Side-chain edits at the interface of a minibinder with pyruvate synthase

The starting design was a 66-residue minibinder modelled against pyruvate synthase, possibly a single domain of the enzyme. All structures and effects on binding described here were predicted by computation, and none was measured in a laboratory.

Target sequence: MIEIRIHGRGGQGAVTSSKLAGLAASIEGKYGQGLPFYGFERRGAPVEVYLRFDERPILVSSRVYEPDGIIVLDPILAELEGVVAQGLREGGFAVLNTLKDPGEIGYAGRLSRVAAVDATGIALKTLGQPITNTAILGAFARATDVVKLSSLEEAVRQILPGRFHGANIEALRTAYDETRVREM

Starting design: NKELEAFLESLVGETEVIDADTDDGDEADRIVFELRDDYEGYNILLFFSNGKYYIVFVKIEEPFKQ

The two are predicted to dock like this:
């Protein structure tokens, strides 16, 4: 089982990101589960999604305290190690919406893989809005291959209204191509 | 709804449930933020079952069973 914590703010599409990722896993014959959580937190992380993938059915309904990886939708949150990297396992991965290079991230040195993409800029170009949910999944596919880009494209076609397919598929592909990955 | 009942039983503390009546995750997120001020001190979960989201409010710091 791979356990991932998504960090975002309201309106950034974290819930839809988890639904797309879960369906992409199902298209590949795997199991994916997303559990959105809106905690009463004083640390400025208004939305967390507990995302799990496995070859077997997922029977867990809990917080992800020690993630194997993180996905960070918000560029300000990406800088907050105490919030987004809490319990992140050594040798894990991070997929970050940031203009910084992967090596400039303060917690990168203890990870096996750090991926950086300007998901906000890509969303503005493709969608006309700074909604980063599909672009960040393109970076996730590039960095980890937990789910494939082609499966994410199909998930977009099944979940999103038809008028949004072209722009969101472009966002996925652009992010996949532009993601900078540092492996350790 | 058998899946929802099982999910609620996995939680600790009293729960309130609102049927969001949508399969759109962005709409479900907006509904949570509209309701959040009326549920001060609650943790909130979204549970997808039977083709739609349910908003689950739980007034406890650690709602998940160990």
């Amino acid at each position: 089982m791979i356990e991932i914590r998504i960090h975002g703010r309201g309106g950034q599409g974290a819930v839809t990101s988890s639904k797309l990722a879960g369906l992409a896993a199902s298209i590949e014959g795997k199991y994916g589960q997303g559990l959105p959580f809106y905690g009463f937190e004083r640390r400025g992380a208004p939305v967390e999604v507990y995302l799990r993938f496995d070859e077997r059915p997922i029977l867990v309904s809990s917080r992800v305290y020690e993630p194997d990886g993180i996905i960070v939708l918000d560029p300000i949150l990406a800088e907050l190690e105490g919030v987004v990297a809490q319990g992140l396992r050594e040798g894990g991965f991070a997929v970050l919406n940031t203009l910084k290079d992967p090596g400039e991230i303060g917690y990168a040195g203890r990870l096996s893989r750090v991926a950086a993409v300007d998901a906000t800029g890509i969303a503005l170009k493709t969608l006309g809005q700074p909604i980063t949910n599909t672009a960040i999944l393109g970076a996730f596919a590039r960095a980890t291959d937990v789910v494939k880009l082609s499966s994410l494209e199909e998930a977009v076609r099944q979940i999103l209204p038809g008028r949004f397919h072209g722009a969101n598929i472009e966002a996925l592909r652009t992010a996949y191509d532009e993601t900078r990955v540092r492996e350790m | 709804n058998k899946e929802l009942e099982a999910f609620l039983e996995s939680l600790v503390g009293e729960t309130e449930v609102i049927d969001a009546d949508t399969d759109d995750g962005d709409e479900a997120d907006r509904i949570v933020f509209e309701l959040r001020d009326d549920y001060e001190g609650y943790n909130i979960l979204l549970f997808f079952s039977n083709g739609k989201y349910y908003i689950v409010f739980v007034k406890i710091e650690e709602p998940f069973k160990q």

The binder's second strand lay along a target strand, with binder Ile44 and Leu46 making backbone hydrogen bonds to target Tyr38 and Pro36, respectively. Its second helix gathered Asp29, Val32 and Phe33 around the same tyrosine. Binder Phe7, Leu45 and Phe64 met at target Leu35, and the binder's C-terminal loop reached target Arg63 and Tyr65.

1. L45P/F64L came out far behind the starting design in the prediction. Binder Leu45 had rested on target Leu35 and Phe37, and binder Phe64 on target Leu35 and Ser61 to Arg63. The mutant could not be placed with confidence. Proline may have distorted the pairing strand, and leucine offers less surface than phenylalanine, but the two effects were not separated.

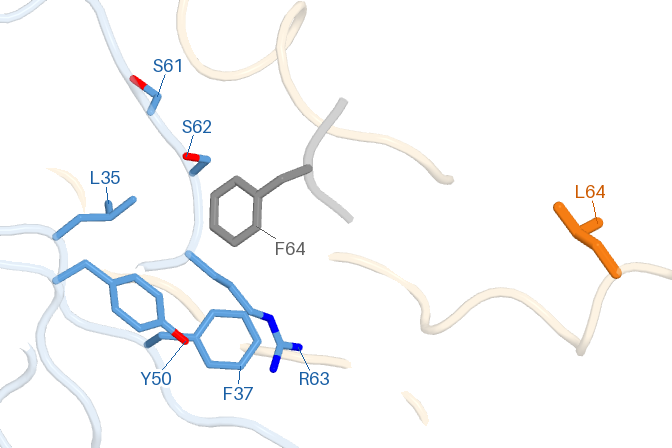
F64L overlaid on the earlier pose near target Leu35, Phe37 and Arg63, with the old side chain gray, the new one orange and target residues blue. The close-ups each come from a single predicted structure, whose polar contacts are dashed; a bond that most other predictions lack is treated as absent in the text.

2. I44K/L45F also fell far behind. Binder Lys44 kept the backbone pairing with target Tyr38 and added a hydrogen bond to Gly39, while binder Phe45 and Ile60 reached target Arg63 and Phe40, respectively. However, the binder's second helix lost contacts with target Gly10, Thr16 and Gly39, suggesting that the larger strand residues were accommodated at its expense.

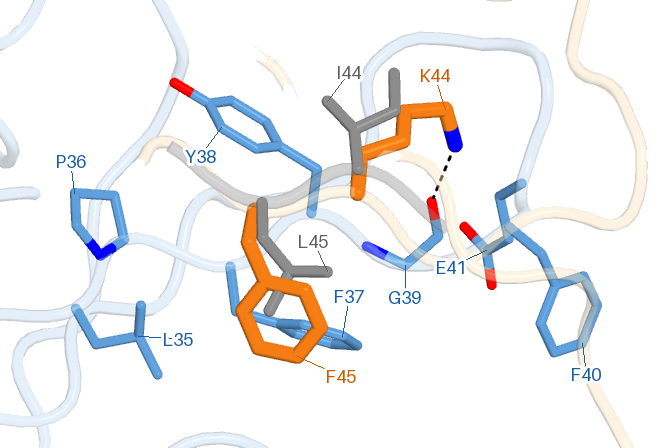
I44K/L45F beside the target segment from Leu35 to Glu41.

3. With S10N/E62Y, the prediction was far poorer than for the starting design. Ser10, in the binder's first helix, had only grazed target Ser61, whereas binder Glu62 had formed a salt bridge with target Arg63 and a hydrogen bond with Tyr65. No reliable pose emerged, possibly because tyrosine removed the negative charge from that loop position.

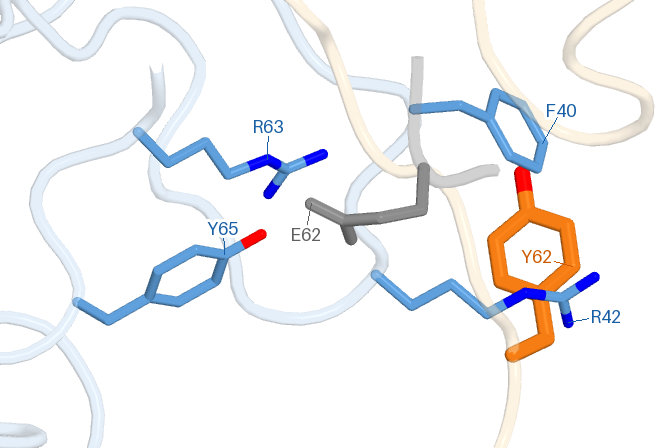
E62Y overlaid on the earlier pose near target Arg63 and Tyr65.

4. N43S/F64L finished far behind. On the binder's pairing strand, Asn43 had lain against target Phe37 and hydrogen-bonded to the backbone of Phe40. Serine may be too short to do the same, and leucine may cover the patch around target Leu35 poorly. The mutant's placement was uncertain, so neither explanation could be checked.

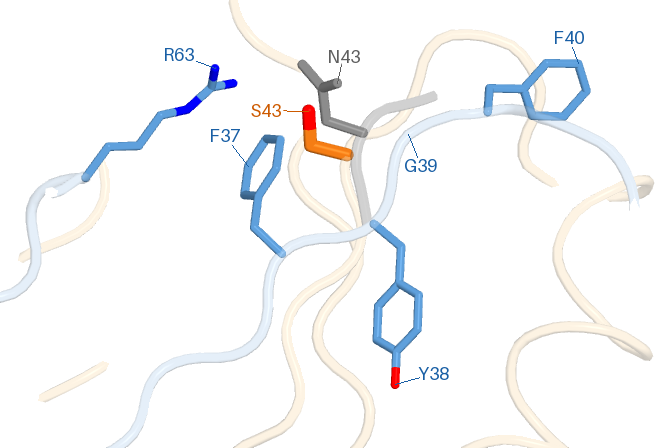
N43S beside target Phe37, Tyr38, Gly39 and Phe40.

5. F7W/D26E trailed the starting design by a wide margin. Binder Phe7 had leaned from the first helix onto target Leu35 and Ser61, and binder Asp26, in the second helix, had held target Thr16 through backbone and side-chain hydrogen bonds. Both edits kept the chemical class but added size. The lack of a dependable pose suggested that at least one site had little spare room.

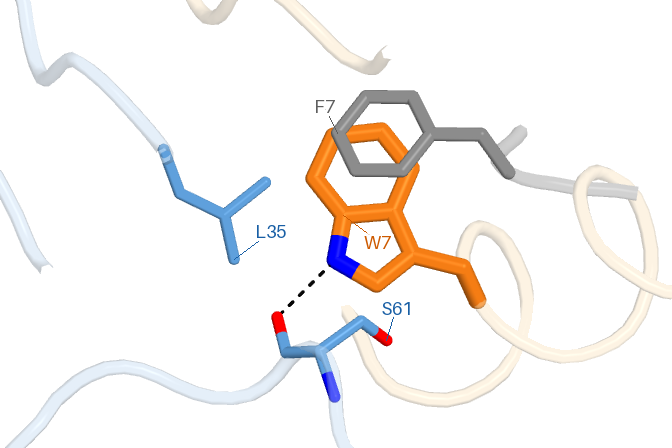
F7W beside target Leu35 and Ser61.

6. The prediction put R36A/E62P far behind. Alanine removed the side chain through which Arg36, in the binder's second helix, had hydrogen-bonded to the backbone of target Gly39. Proline removed the carboxylate facing target Arg63 and Tyr65 and would also constrain the loop. Either change might explain why no clear binding arrangement was found.

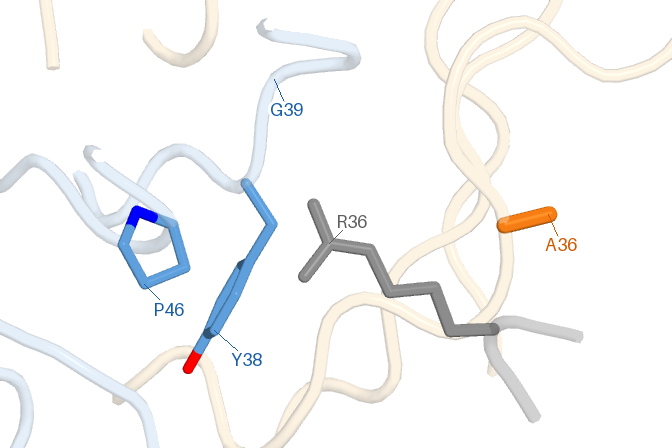
R36A overlaid on the earlier pose near target Tyr38, Gly39 and Pro46.

7. L45A/F64E came out far behind as well. Both original binder residues had covered target Leu35, and the mutant had no trustworthy pose. Shortening one side chain and charging the other probably left this nonpolar patch without a suitable partner, even with target Arg63 nearby to attract a glutamate.

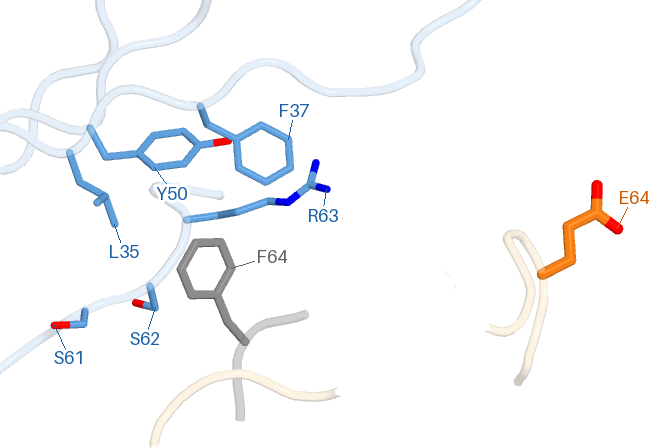
F64E overlaid on the earlier pose near target Leu35, Phe37 and Arg63.

8. Y42F/E61D lost a great deal of ground in the prediction. Of these two binder loop residues, Tyr42 had made only marginal contact with target Tyr38, and Glu61 had bonded to target Arg63 through its backbone, which aspartate shares. The contacts did not explain why such mild edits left the binder's position unresolved.

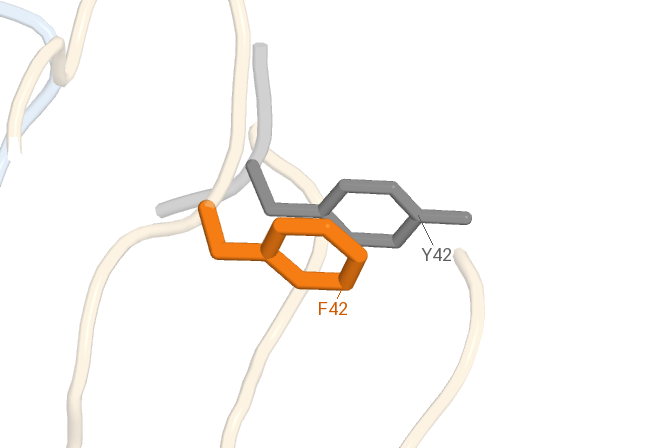
Y42F overlaid on the earlier pose, with no target residue close enough to draw.

9. I60G/E61P ended far behind the starting design. Binder Ile60 had no persistent target contact, but the backbone of its neighbour Glu61 had bonded to target Arg63. Glycine loosens a backbone, while proline restricts it and lacks an amide hydrogen. The pair may therefore have reshaped the C-terminal loop, although the modelled complex was too uncertain to show this.

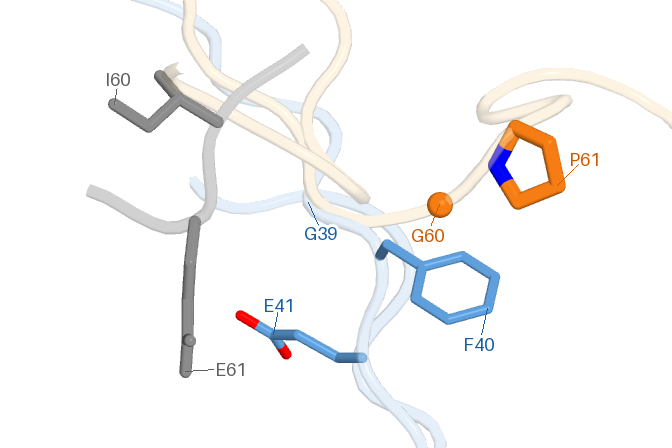
I60G/E61P overlaid on the earlier pose near target Gly39, Phe40 and Glu41.

10. For L45F/F48V, the predicted result was again far behind. Binder Phe45 and Ile60 gained the same contacts as in mutant 2, while Val48, on the pairing strand, no longer reached target Lys19. Binder Asp26 lost its backbone bond to target Thr16, and binder Leu46 came away from target Val15. Both Phe45 mutants lost that bond, hinting that a ring here shifted the binder.

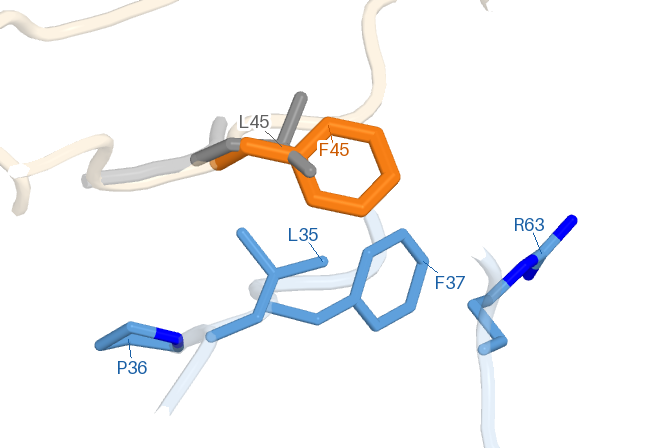
L45F beside target Leu35, Pro36, Phe37 and Arg63.

11. S10N/Y54F came out ahead in the prediction and became the best design so far, with both edits carried forward. Binder Asn10 hydrogen-bonded to the backbone of target Ser61, which the shorter serine had only brushed. Position 54, in the binder's third strand, had no regular target contact before or after. The new bond was the likelier cause, though it was not isolated, and the result pointed to E62Y as the liability in mutant 3.

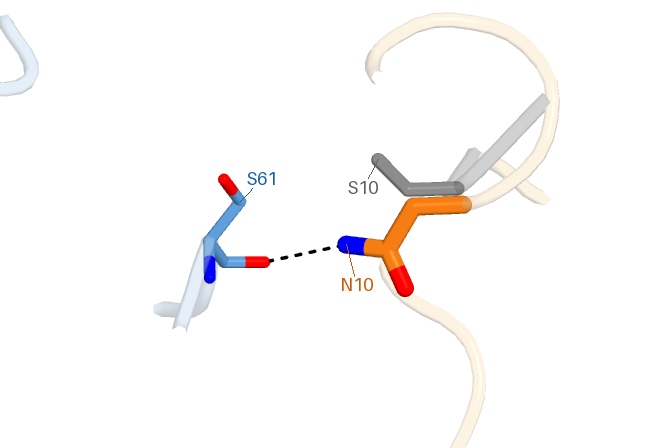
S10N beside target Ser61.

12. T15I/I60S dropped far behind the new best design so far. Neither Thr15, in the binder's first strand, nor Ile60, in its C-terminal loop, had consistently touched the target, yet the mutant could not be positioned reliably. The contacts offered no explanation, although an effect on the binder's own fold was possible.

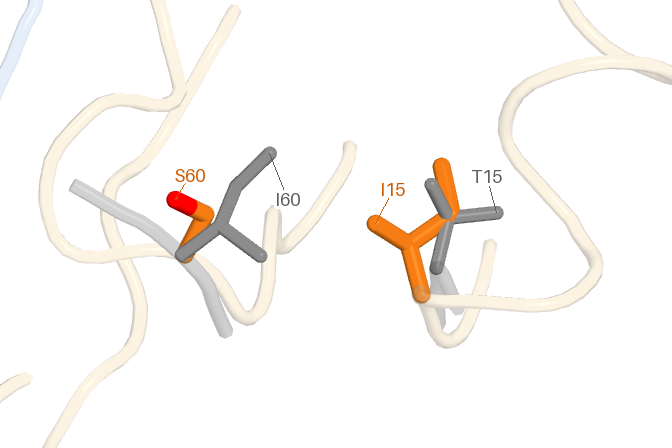
T15I/I60S overlaid on the earlier pose, with no target residue close enough to draw.

13. N43Y/E62I likewise came out far behind. Tyrosine put a bulky ring where binder Asn43 had fitted against target Phe37 and the Phe40 backbone, and an isoleucine side chain could not replace the hydrogen bond from binder Glu62 to target Tyr65. Crowding, lost polar contacts or both may account for the absence of a convincing pose.

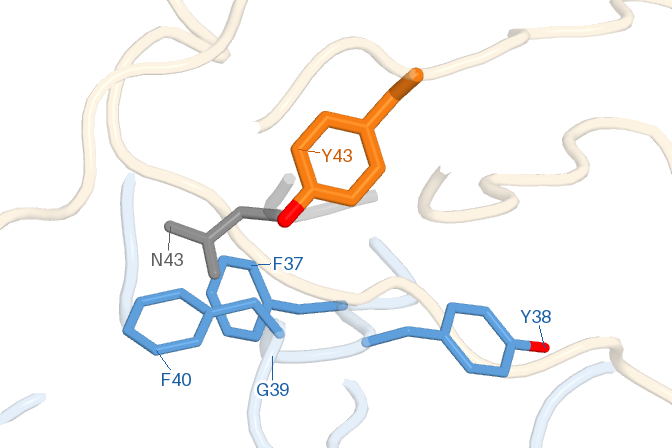
N43Y overlaid on the earlier pose near target Phe37 to Phe40.

14. I60S/E62D moved far ahead in the prediction, and both edits joined the best design so far. Binder Asp62 kept the hydrogen bond to target Tyr65, and binder Ser60 lightly touched target Phe40. Elsewhere, binder Tyr42 gained a backbone bond to target Arg42, and binder Phe64 and Lys65 settled against target Phe37 and Tyr65, respectively. The bond from binder Asn10 to target Ser61 was lost, as was a contact between binder Phe33 and target Val47. The smaller side chains may have let the loop seat more closely, but neither edit could be credited alone, and I60S had fared poorly alongside T15I.

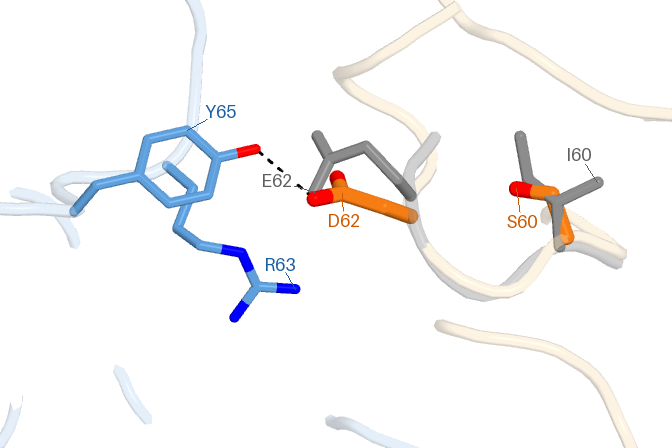
I60S/E62D with target Arg63 and Tyr65.

15. F33I/F48E came out about level with the best design so far and was not retained. In the binder's second helix, Ile33 still met target Gly10 and Tyr38 but not Ala45, which binder Arg36 now contacted while gaining a backbone bond to target Arg42. Binder Glu48 formed a salt bridge with target Lys19, which Phe48 by then scarcely reached. Gains and losses may have cancelled, or both may have been small.

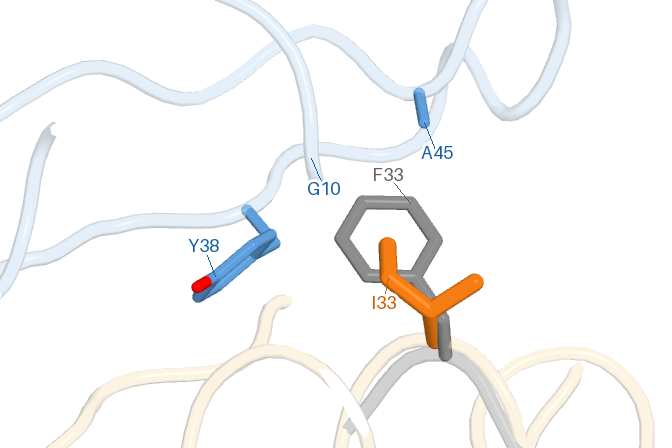
F33I beside target Gly10, Tyr38 and Ala45.

16. D23S/P63L fell far behind in the prediction. In the binder's loops, Asp23 had made a backbone hydrogen bond to target Lys19, and Pro63 had rested on target Phe37. The mutant had no well-defined pose. Replacing proline may have loosened the C-terminal loop, while serine removed a negative charge near the target lysine.

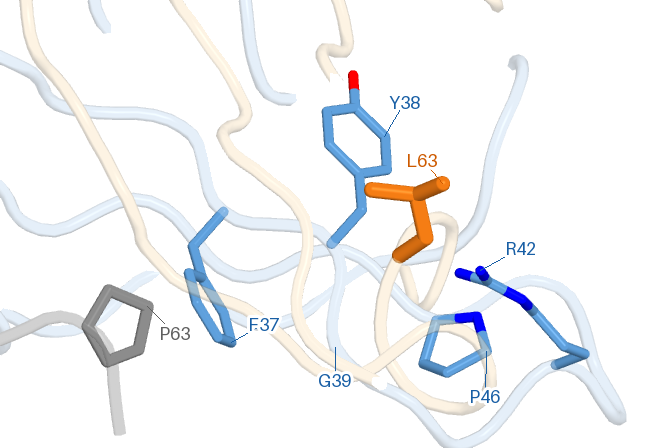
P63L overlaid on the earlier pose near target Phe37, Tyr38 and Arg42.

17. L45I/F48L left the prediction essentially unchanged and was not carried forward. Binder Ile45 covered target Leu35 and Phe37 as leucine had, consistent with a preference for an aliphatic side chain of that size. Binder Leu48 gave up the faint contact with target Lys19 at little apparent cost.

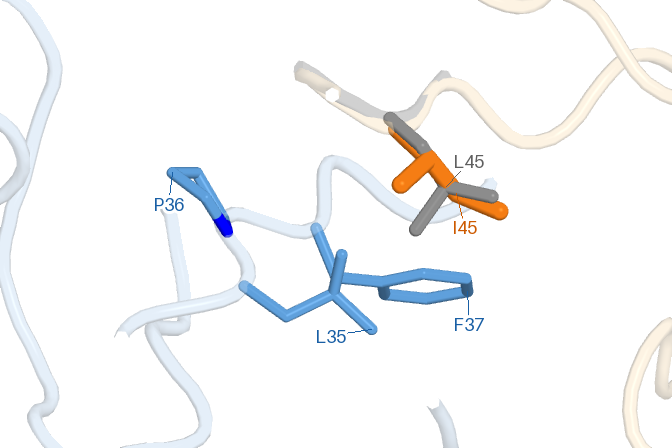
L45I beside target Leu35, Pro36 and Phe37.

The best design overall was mutant 14, carrying S10N/Y54F/I60S/E62D. It came out far ahead of the starting design, with a confidently predicted interface.

Final design: NKELEAFLENLVGETEVIDADTDDGDEADRIVFELRDDYEGYNILLFFSNGKYFIVFVKSEDPFKQ

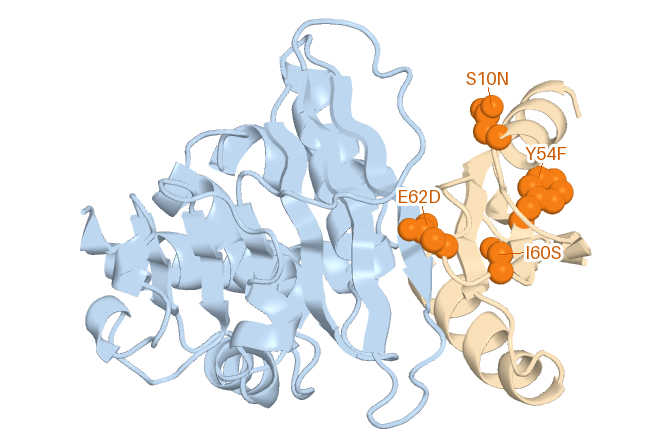
The final complex, with the target pale blue, the binder pale orange and the S10N/Y54F/I60S/E62D side chains as orange spheres.

The predictions favored a binder that paired a strand with target Pro36 and Tyr38 and covered the surrounding nonpolar surface. Binder Ile44 and Leu46 supplied the pairing, while Asp29, Val32 and Phe33 enclosed target Tyr38, although binder positions 29, 32 and 46 were never varied. Binder position 45 suited leucine or isoleucine, flanked by Phe7 and Phe64 over target Leu35 and by Asn43 and Pro63 over target Phe37. The favored polar contacts included binder Asp26 with target Thr16 and an acidic residue at binder position 62 with target Tyr65, best as aspartate together with Ser60. Binder positions 33 and 48 tolerated some change.

The predictions disfavored mutants with proline, alanine or phenylalanine at binder position 45, lysine at 44, an uncharged residue at 62, larger side chains at 7 and 26, or replacements for Asn43, Glu61, Pro63 or Phe64. Because every mutant carried two edits, these cautions apply most securely to the pairs tested.